# Fitting a helical minibinder to thioredoxin

This site on thioredoxin, a small redox protein, poses a problem of mixed chemistry. Isoleucine, valine and methionine side chains lie beside polar groups and exposed backbone, so a binder must cover greasy surface while compensating for any hydrogen bonds to water that it displaces.

Target sequence: MRIEILGTGCAKCQSLEHVVRETVSNLGLDAEIVKVNDINDIIEYGAVMTPALVVNGEVKSSGRVPPKEEMEQLLSDQK

Starting minibinder, 75 residues: SPDYEEHYRWVNRELRKVSIRRIEKYIRNLHKEIRRVRRMIAEAAEEDEYLEEALRFLIMLLNLAKEILRDARNQ

Co-folded model of the target and the binder:
Amino acid sequence: MRIEILGTGCAKCQSLEHVVRETVSNLGLDAEIVKVNDINDIIEYGAVMTPALVVNGEVKSSGRVPPKEEMEQLLSDQK
Amino acid sequence: SPDYEEHYRWVNRELRKVSIRRIEKYIRNLHKEIRRVRRMIAEAAEEDEYLEEALRFLIMLLNLAKEILRDARNQ
Repeated sequence: MRIEILGTGCAKCQSLEHVVRETVSNLGLDAEIVKVNDINDIIEYGAVMTPALVVNGEVKSSGRVPPKEEMEQLLSDQK
Repeated sequence: SPDYEEHYRWVNRELRKVSIRRIEKYIRNLHKEIRRVRRMIAEAAEEDEYLEEALRFLIMLLNLAKEILRDARNQ
């Protein structure tokens, strides 16, 4: 599983990273977590706001930090 | 909100550094997101202040991106 965290390093971006890393750890997922701050990559993913969560190349959230329960669902739903 | 203002400044700074083709793609991404948010507002059972604020901000970003595109085309 590849998880990309698109962001500028703002407070919400740091919060998203924290929730992602905590959820991956709690669920025992084998995931590569990468931070992306290059606007070209953000544009190519089809995102418009940060923070954005990309899981296996699909934007799962944009402009917000999903709560833990939603994050668990997003990372458990591999389809 | 402070996060929206920070994102706006970041876009204004970074989007000016990319190709015209990428600016055009960002504008297409914005139109798609604006349509999505407008649909969410229309489908909401009651007014949702968070969705309304998001829509206003997306429109501000769209206007900014169009300004950046015009500036890039004039260089």

All structures and outcomes here were predicted by computation, and none was measured.

In the starting model, binder helix 1 laid H7 against target V48, M49 and T50, and gathered W10, E14 and L15 around target I39. Helix 2 ran past target N40, I43, E44, G46 and V48, while helix 3 reached target M49 through F57. Each round introduced mutations into the binder, working from the best design so far.

## Round 1: E6V, E14M

With E6V and E14M, the binder was predicted to grip the target about as well as before, and neither was kept. In helix 1, valine gave up the glancing contact of E6 with target C10. Methionine rested on target I39 as E14 had, although binder L15 lost contact there. A greasier side chain beside the isoleucine brought no evident benefit in this pairing.

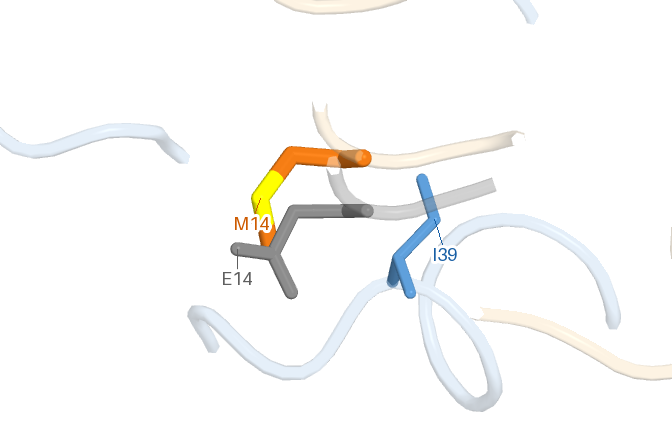
E14M beside target I39, with the old side chain gray, the new one orange and the target blue. These views use one predicted model apiece and draw its polar contacts as dashes; the text counts only contacts that most of the models share.

## Round 2: W10F, R22H, N29H

The W10F, R22H, N29H variant was essentially no different from the starting design in predicted binding and was set aside. Phenylalanine covered target T8, I39 and I42 as tryptophan had, suggesting that a smaller ring could serve. On helix 2, H22 exchanged the salt bridge to target E44 for a hydrogen bond and packing. H29 retained the hydrogen bond to the target I43 backbone and also leaned against that residue.

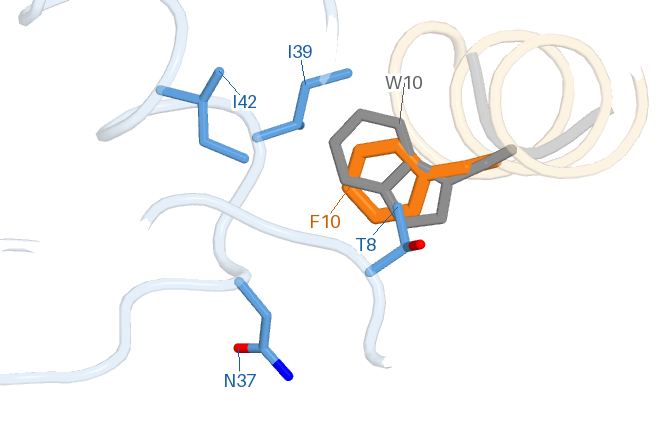
W10F among target T8, N37, I39 and I42.

## Round 3: Y26M, L30W

Against the best design so far, the Y26M, L30W variant was predicted to bind far more weakly. On helix 2, Y26 had spanned target I43 and V48 and hydrogen-bonded to the V48 backbone, with L30 also against that valine. The variant could not be placed reliably, so either the missing tyrosine or crowding by tryptophan may have been responsible.

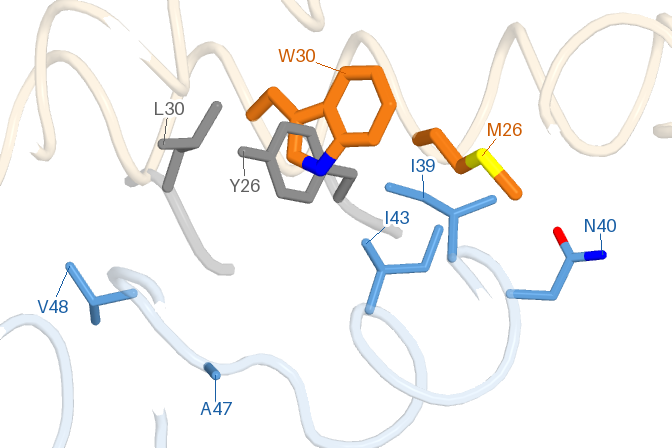
Y26M and L30W with target I39, I43 and V48.

## Round 4: Y4R, H7F, V18A

With Y4R, H7F and V18A, the binder's modelled grip worsened. F7 still lay on target V48 and T50 but could not make histidine's hydrogen bonds, and R4 took over its contact with target M49. In the binder's loop, alanine lost the light touch of V18 on target I39, N40 and I43. The cost could not be assigned to one mutation.

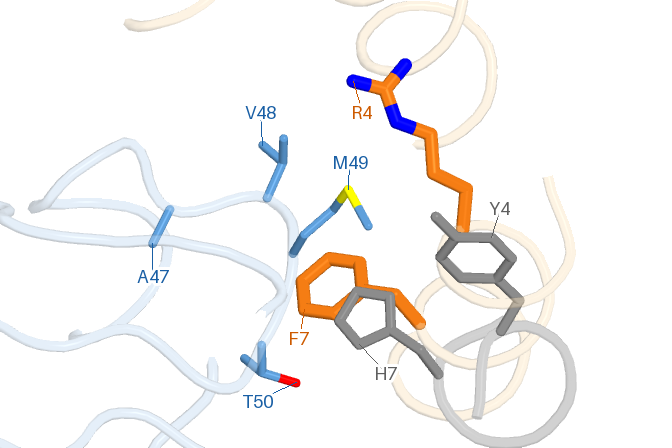
H7F and Y4R near target V48, M49 and T50.

## Round 5: W10L, K25R, N29L

The W10L, K25R, N29L variant was computed to be a far weaker binder than the best design so far. L10 reached target T8 but no longer I39 or I42. L29 could not hydrogen-bond to the target I43 backbone, although R25 now did, while leaving target E44. Losing a broad aromatic face over the isoleucines plausibly contributed.

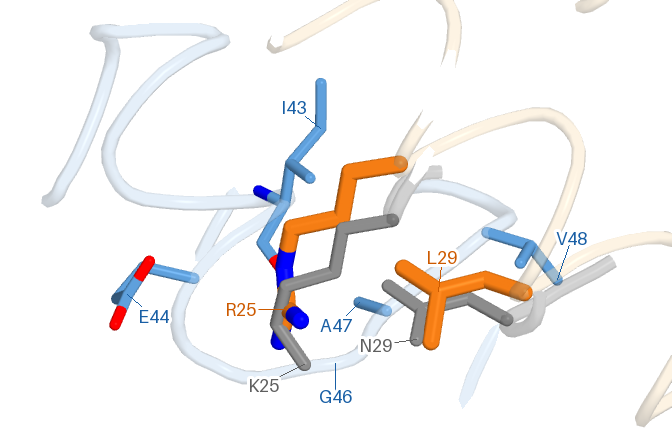
N29L and K25R along target I43, E44, G46 and V48.

## Round 6: L15T, K25F, E33P

Compared with the best design so far, the L15T, K25F, E33P variant was expected to bind much more weakly. The original residues had touched target I39, the I43–E44 pair and V48, respectively, and no dependable arrangement emerged for their replacements. Proline lacks the backbone NH that a helix uses, so it may have disrupted helix 2.

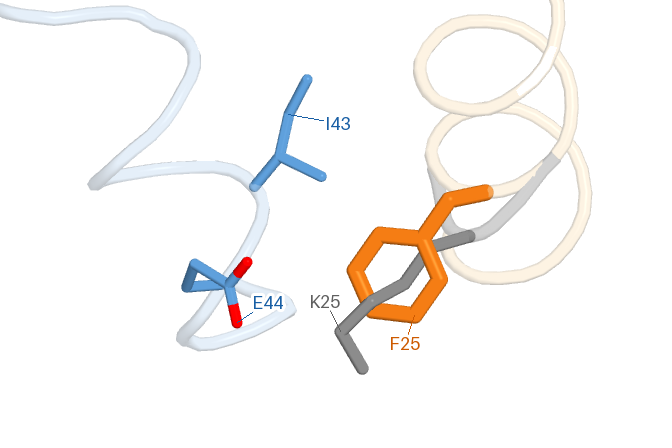
K25F beside target I43 and E44.

## Round 7: Y26F, L58K, L61F

With Y26F, L58K and L61F, the predicted grip was far worse, and the binding geometry was uncertain. Phenylalanine lacked the hydroxyl with which Y26 could bond to the target V48 backbone. The helix 3 mutations also put charge and bulk where leucines had grazed target V48 and M49, so the hydroxyl's importance was not isolated.

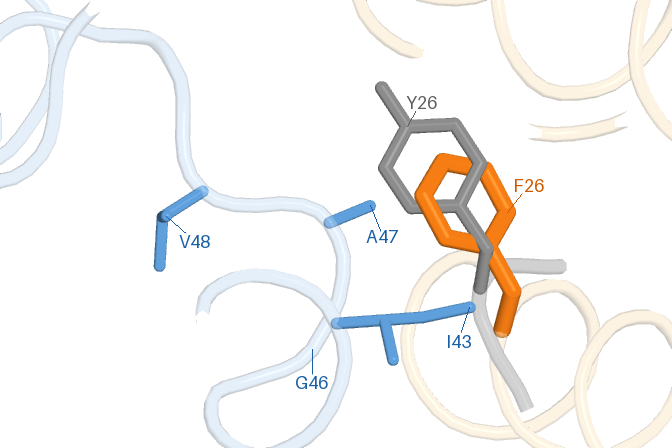
Y26F with target I43, G46, A47 and V48.

## Round 8: Y4F, L30F, L58S

The Y4F, L30F, L58S variant was modelled as a weaker binder than the best design so far. F4 settled on target M49, F30 stayed on target V48, and binder E6 gained contact with target C10. Serine, however, lost the faint contact of L58 with target V48 and M49. These contacts did not readily explain the decline.

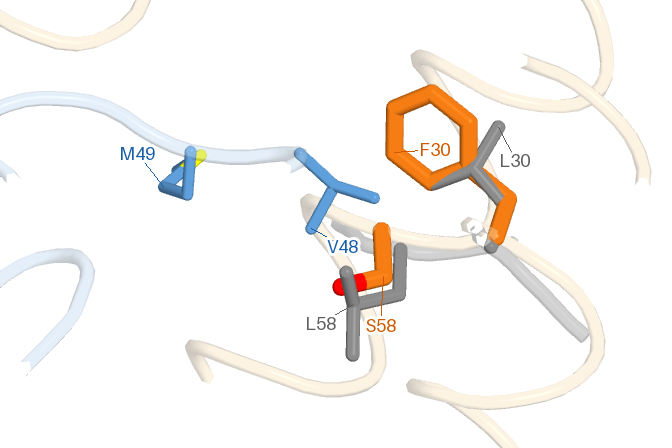
L30F and L58S near target V48 and M49.

## Round 9: Y4E, H7Y, L61I

The Y4E, H7Y, L61I variant and the starting design were predicted to bind about equally, so the latter stayed. Y7 preserved the hydrogen bond to the target V48 backbone and covered target V48, M49 and T50. E4 and I61 made no lasting contact, but their predecessors had been marginal too. Position 7 apparently had room for a larger ring.

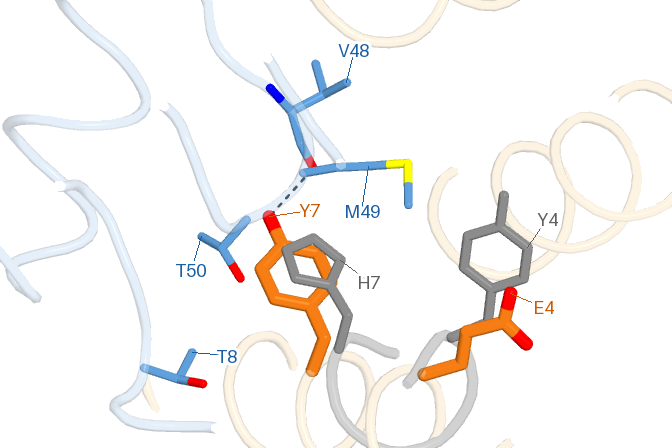
H7Y and Y4E with target T8, V48, M49 and T50.

## Round 10: Y4L, E6V, K25Y

With Y4L, E6V and K25Y, the binder was computed to hold the target less well. Positions 4 and 6 remained peripheral. Y25 kept lysine's contact with target I43 but not E44, and binder D3 lost its salt bridge to target K12. Poorer charge pairing was one possible cause.

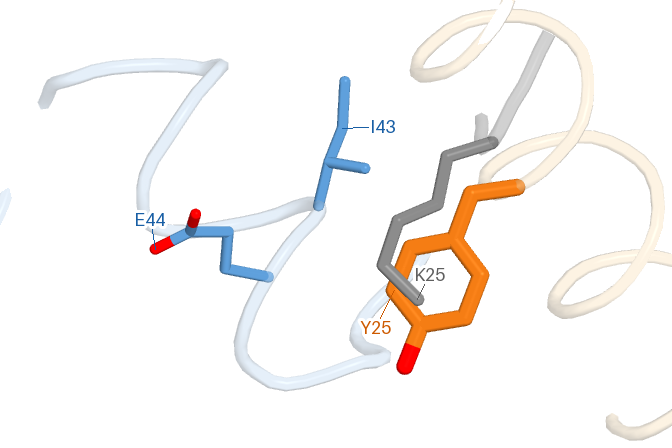
K25Y next to target I43 and E44.

## Round 11: E14D, L30P, F57L

The E14D, L30P, F57L variant was a far weaker binder in the prediction, with no trustworthy placement on the target. The mutations shrank side chains that had rested on target I39, V48 and M49, respectively. Proline within helix 2 may also have distorted the scaffold that presented Y26 and N29.

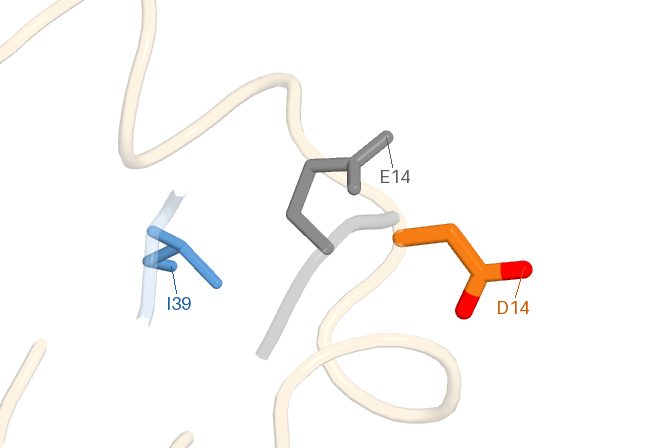
E14D near target I39, with the variant superimposed on the earlier design's pose.

## Round 12: H7F, R9E, R22M

Against the best design so far, the H7F, R9E, R22M variant was predicted to bind more tightly, and all three mutations were carried forward. F7 covered target V48, M49 and T50 without histidine's hydrogen bonds. M22 traded arginine's hydrogen bond to target N40 and salt bridge to target E44 for packing on target N40 and I43, while binder V18 settled against that asparagine. Position 9 made no stable target contact before or after.

Nonpolar side chains cost less to strip of water, which may have outweighed the lost polar bonds. Still, H7F had also appeared in the unsuccessful round 4, so the credit belonged to the combination.

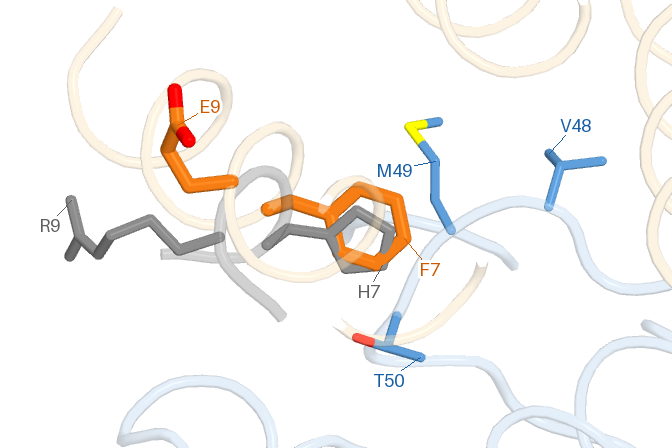
H7F and R9E, shown with target V48, M49 and T50.

## Round 13: V18S, E33M, F57I

With V18S, E33M and F57I, the updated binder's predicted grip became far worse. S18 let go of target N40, position 33 moved from target V48 to I43 and G46, and I57 touched target V48 as well as M49. The whole binder shifted, drawing M22 and K25 off target I43. The new contacts apparently did not repay that rearrangement.

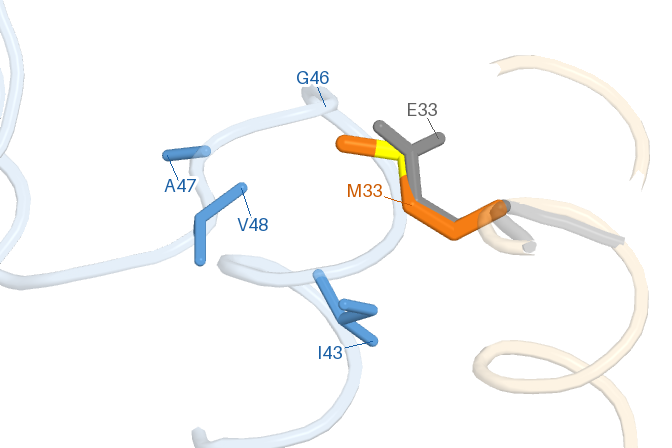
E33M near target I43, G46 and V48, with the old binder superimposed on the new pose.

## Round 14: N29H, A54L

The N29H, A54L variant was predicted to be a stronger binder than the best design so far, and both mutations were kept. H29 preserved asparagine's hydrogen bond to the target I43 backbone and its contact with target G46, while adding packing against that isoleucine. On helix 3, leucine reached target M49 where alanine had not. Binder K25 switched from packing on target E44 to forming a salt bridge with it.

The pair seemed to extend coverage without sacrificing the backbone bond. N29H had been part of a neutral combination in round 2, and neither mutation was tested alone.

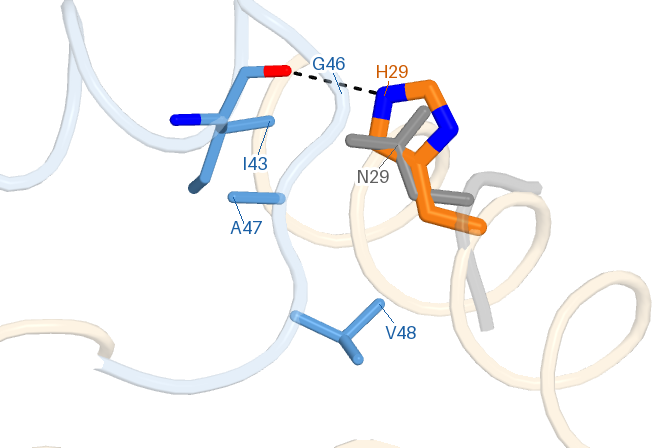
N29H beside target I43, G46, A47 and V48.

## Round 15: E14R, L30F

Relative to the round 14 design, the E14R, L30F variant was expected to bind far more weakly. E14 had lain on target I39 and L30 on target V48, but the variant's position was too uncertain to interpret. L30F had now featured in two setbacks, hinting at limited room there, although the charge reversal could also have mattered.

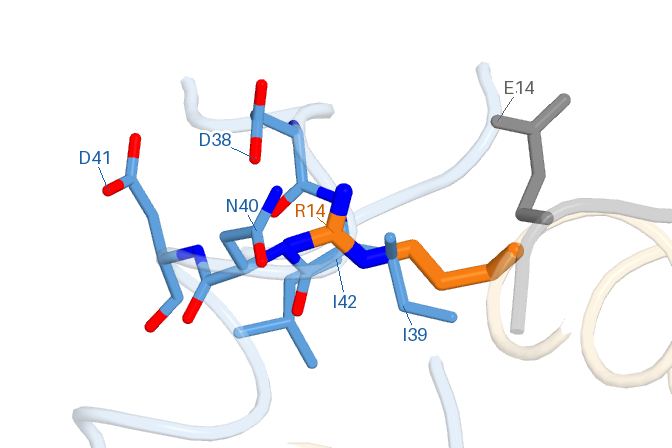
E14R near target D38, I39 and D41, with the variant overlaid on the earlier design's pose.

## Round 16: F7D, L15F, L54F

With F7D, L15F and L54F, the modelled grip was much poorer. D7 left target V48 and T50 and formed a salt bridge with target K12, which binder D3 lost. F15 reached target I43 as well as I39, and F54 stayed on target M49. Replacing a ring with a carboxylate beside nonpolar surface was probably costly, especially as the salt bridge merely changed hands.

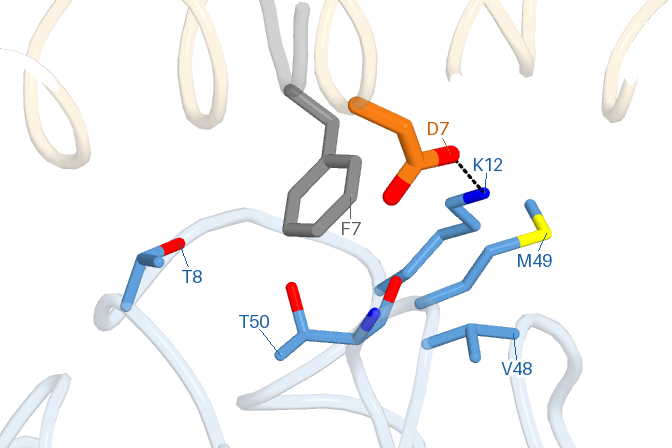
F7D among target K12, V48, M49 and T50.

## Round 17: W10Y, E14L, M22S

The W10Y, E14L, M22S variant was computed to be a far weaker binder than the best design so far. Y10 kept contact with target T8 and I39, and L14 stayed on that isoleucine, although binder L15 left it. Where M22 had covered target N40, I43 and E44, serine only skimmed the first two. That lost reach was the most visible candidate for the decline.

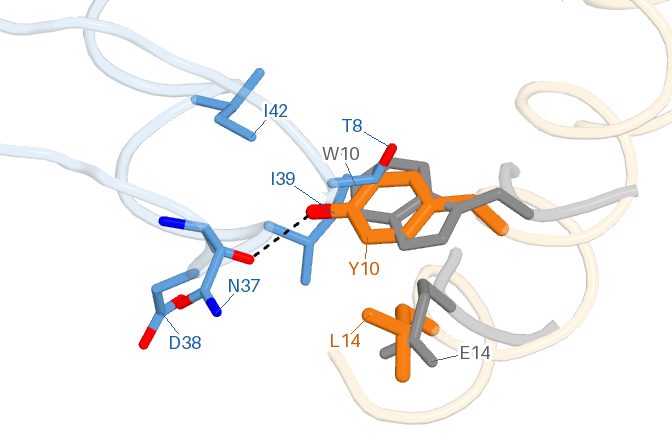
W10Y and E14L around target T8, I39 and I42.

## Round 18: Y4R, Y26A

Against the best design so far, the Y4R, Y26A variant was predicted to bind much more weakly. R4 only brushed target M49, on which Y4 had by now settled. A26 still touched target I43 but lost both the packing and the backbone hydrogen bond at target V48. Together with rounds 3 and 7, this suggested that Y26 was an anchor.

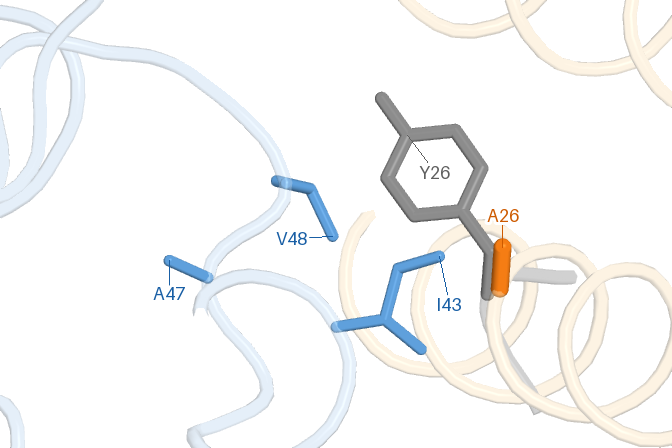
Y26A with target I43, A47 and V48.

## Round 19: F7Y, E14S, L58W

With F7Y, E14S and L58W, the expected grip was far worse. Y7 added a hydrogen bond to the target V48 backbone, S14 stayed on target I39, and W58 reached target V48 as well as M49. Meanwhile binder L15 lost target I39 and binder L54 lost target M49. Since Y7 had been tolerated in round 9, crowding by tryptophan was a reasonable suspicion, though E14S could not be excluded.

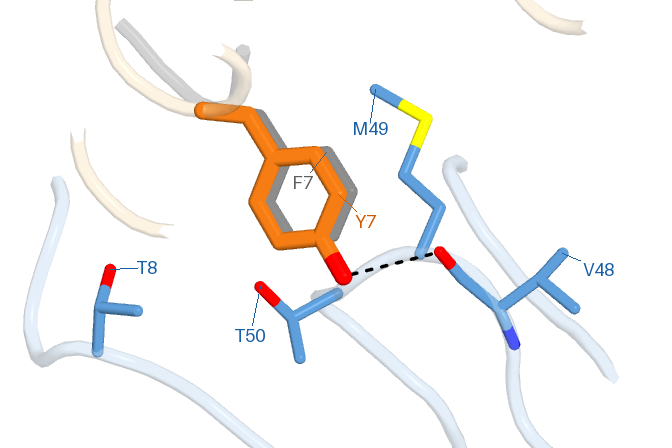
F7Y beside target T8, V48, M49 and T50.

## The final design and what this target wants

The best design overall came from round 14 and carried H7F, R9E, R22M, N29H and A54L. It was predicted to bind far better than the start, with a confidently modelled interface.

Final sequence: SPDYEEFYEWVNRELRKVSIRMIEKYIRHLHKEIRRVRRMIAEAAEEDEYLEELLRFLIMLLNLAKEILRDARNQ

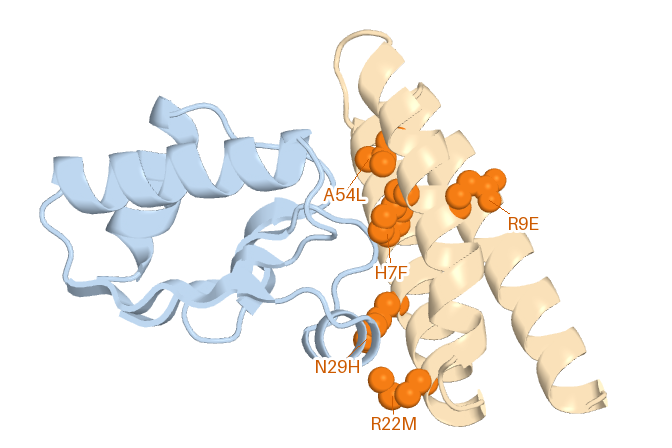
The final complex, with the target pale blue, the binder pale orange and side chains that differ from the start as orange spheres.

The predictions favored broad coverage of target I39, I43, V48 and M49, combined with hydrogen bonds to the target backbone. Because mutations always came in groups, preferences at single positions remained inferences.

On binder helix 1, they favored aromatic rings at position 7, over target V48, M49 and T50, and at position 10, over target T8 and I39. E14 and L15 completed the cover of that isoleucine, and V18 in the loop rested on target N40.

On helix 2, they favored side chains that could both pack and hydrogen-bond: Y26 at target V48 and H29 at target I43. These were supported by a long side chain such as methionine at position 22, lysine at 25 opposite target E44, and leucine at 30. On helix 3, the nonpolar L54, F57 and L58 clustered around target M49.

The predictions disfavored combinations that replaced Y26, put proline in helix 2, placed aspartate at position 7, cut position 18 or 22 down to a very small residue, or enlarged L30 or L58 into an aromatic. Added contacts were a poor guide on their own, since several variants gained some while displacing others and were predicted to bind far more weakly.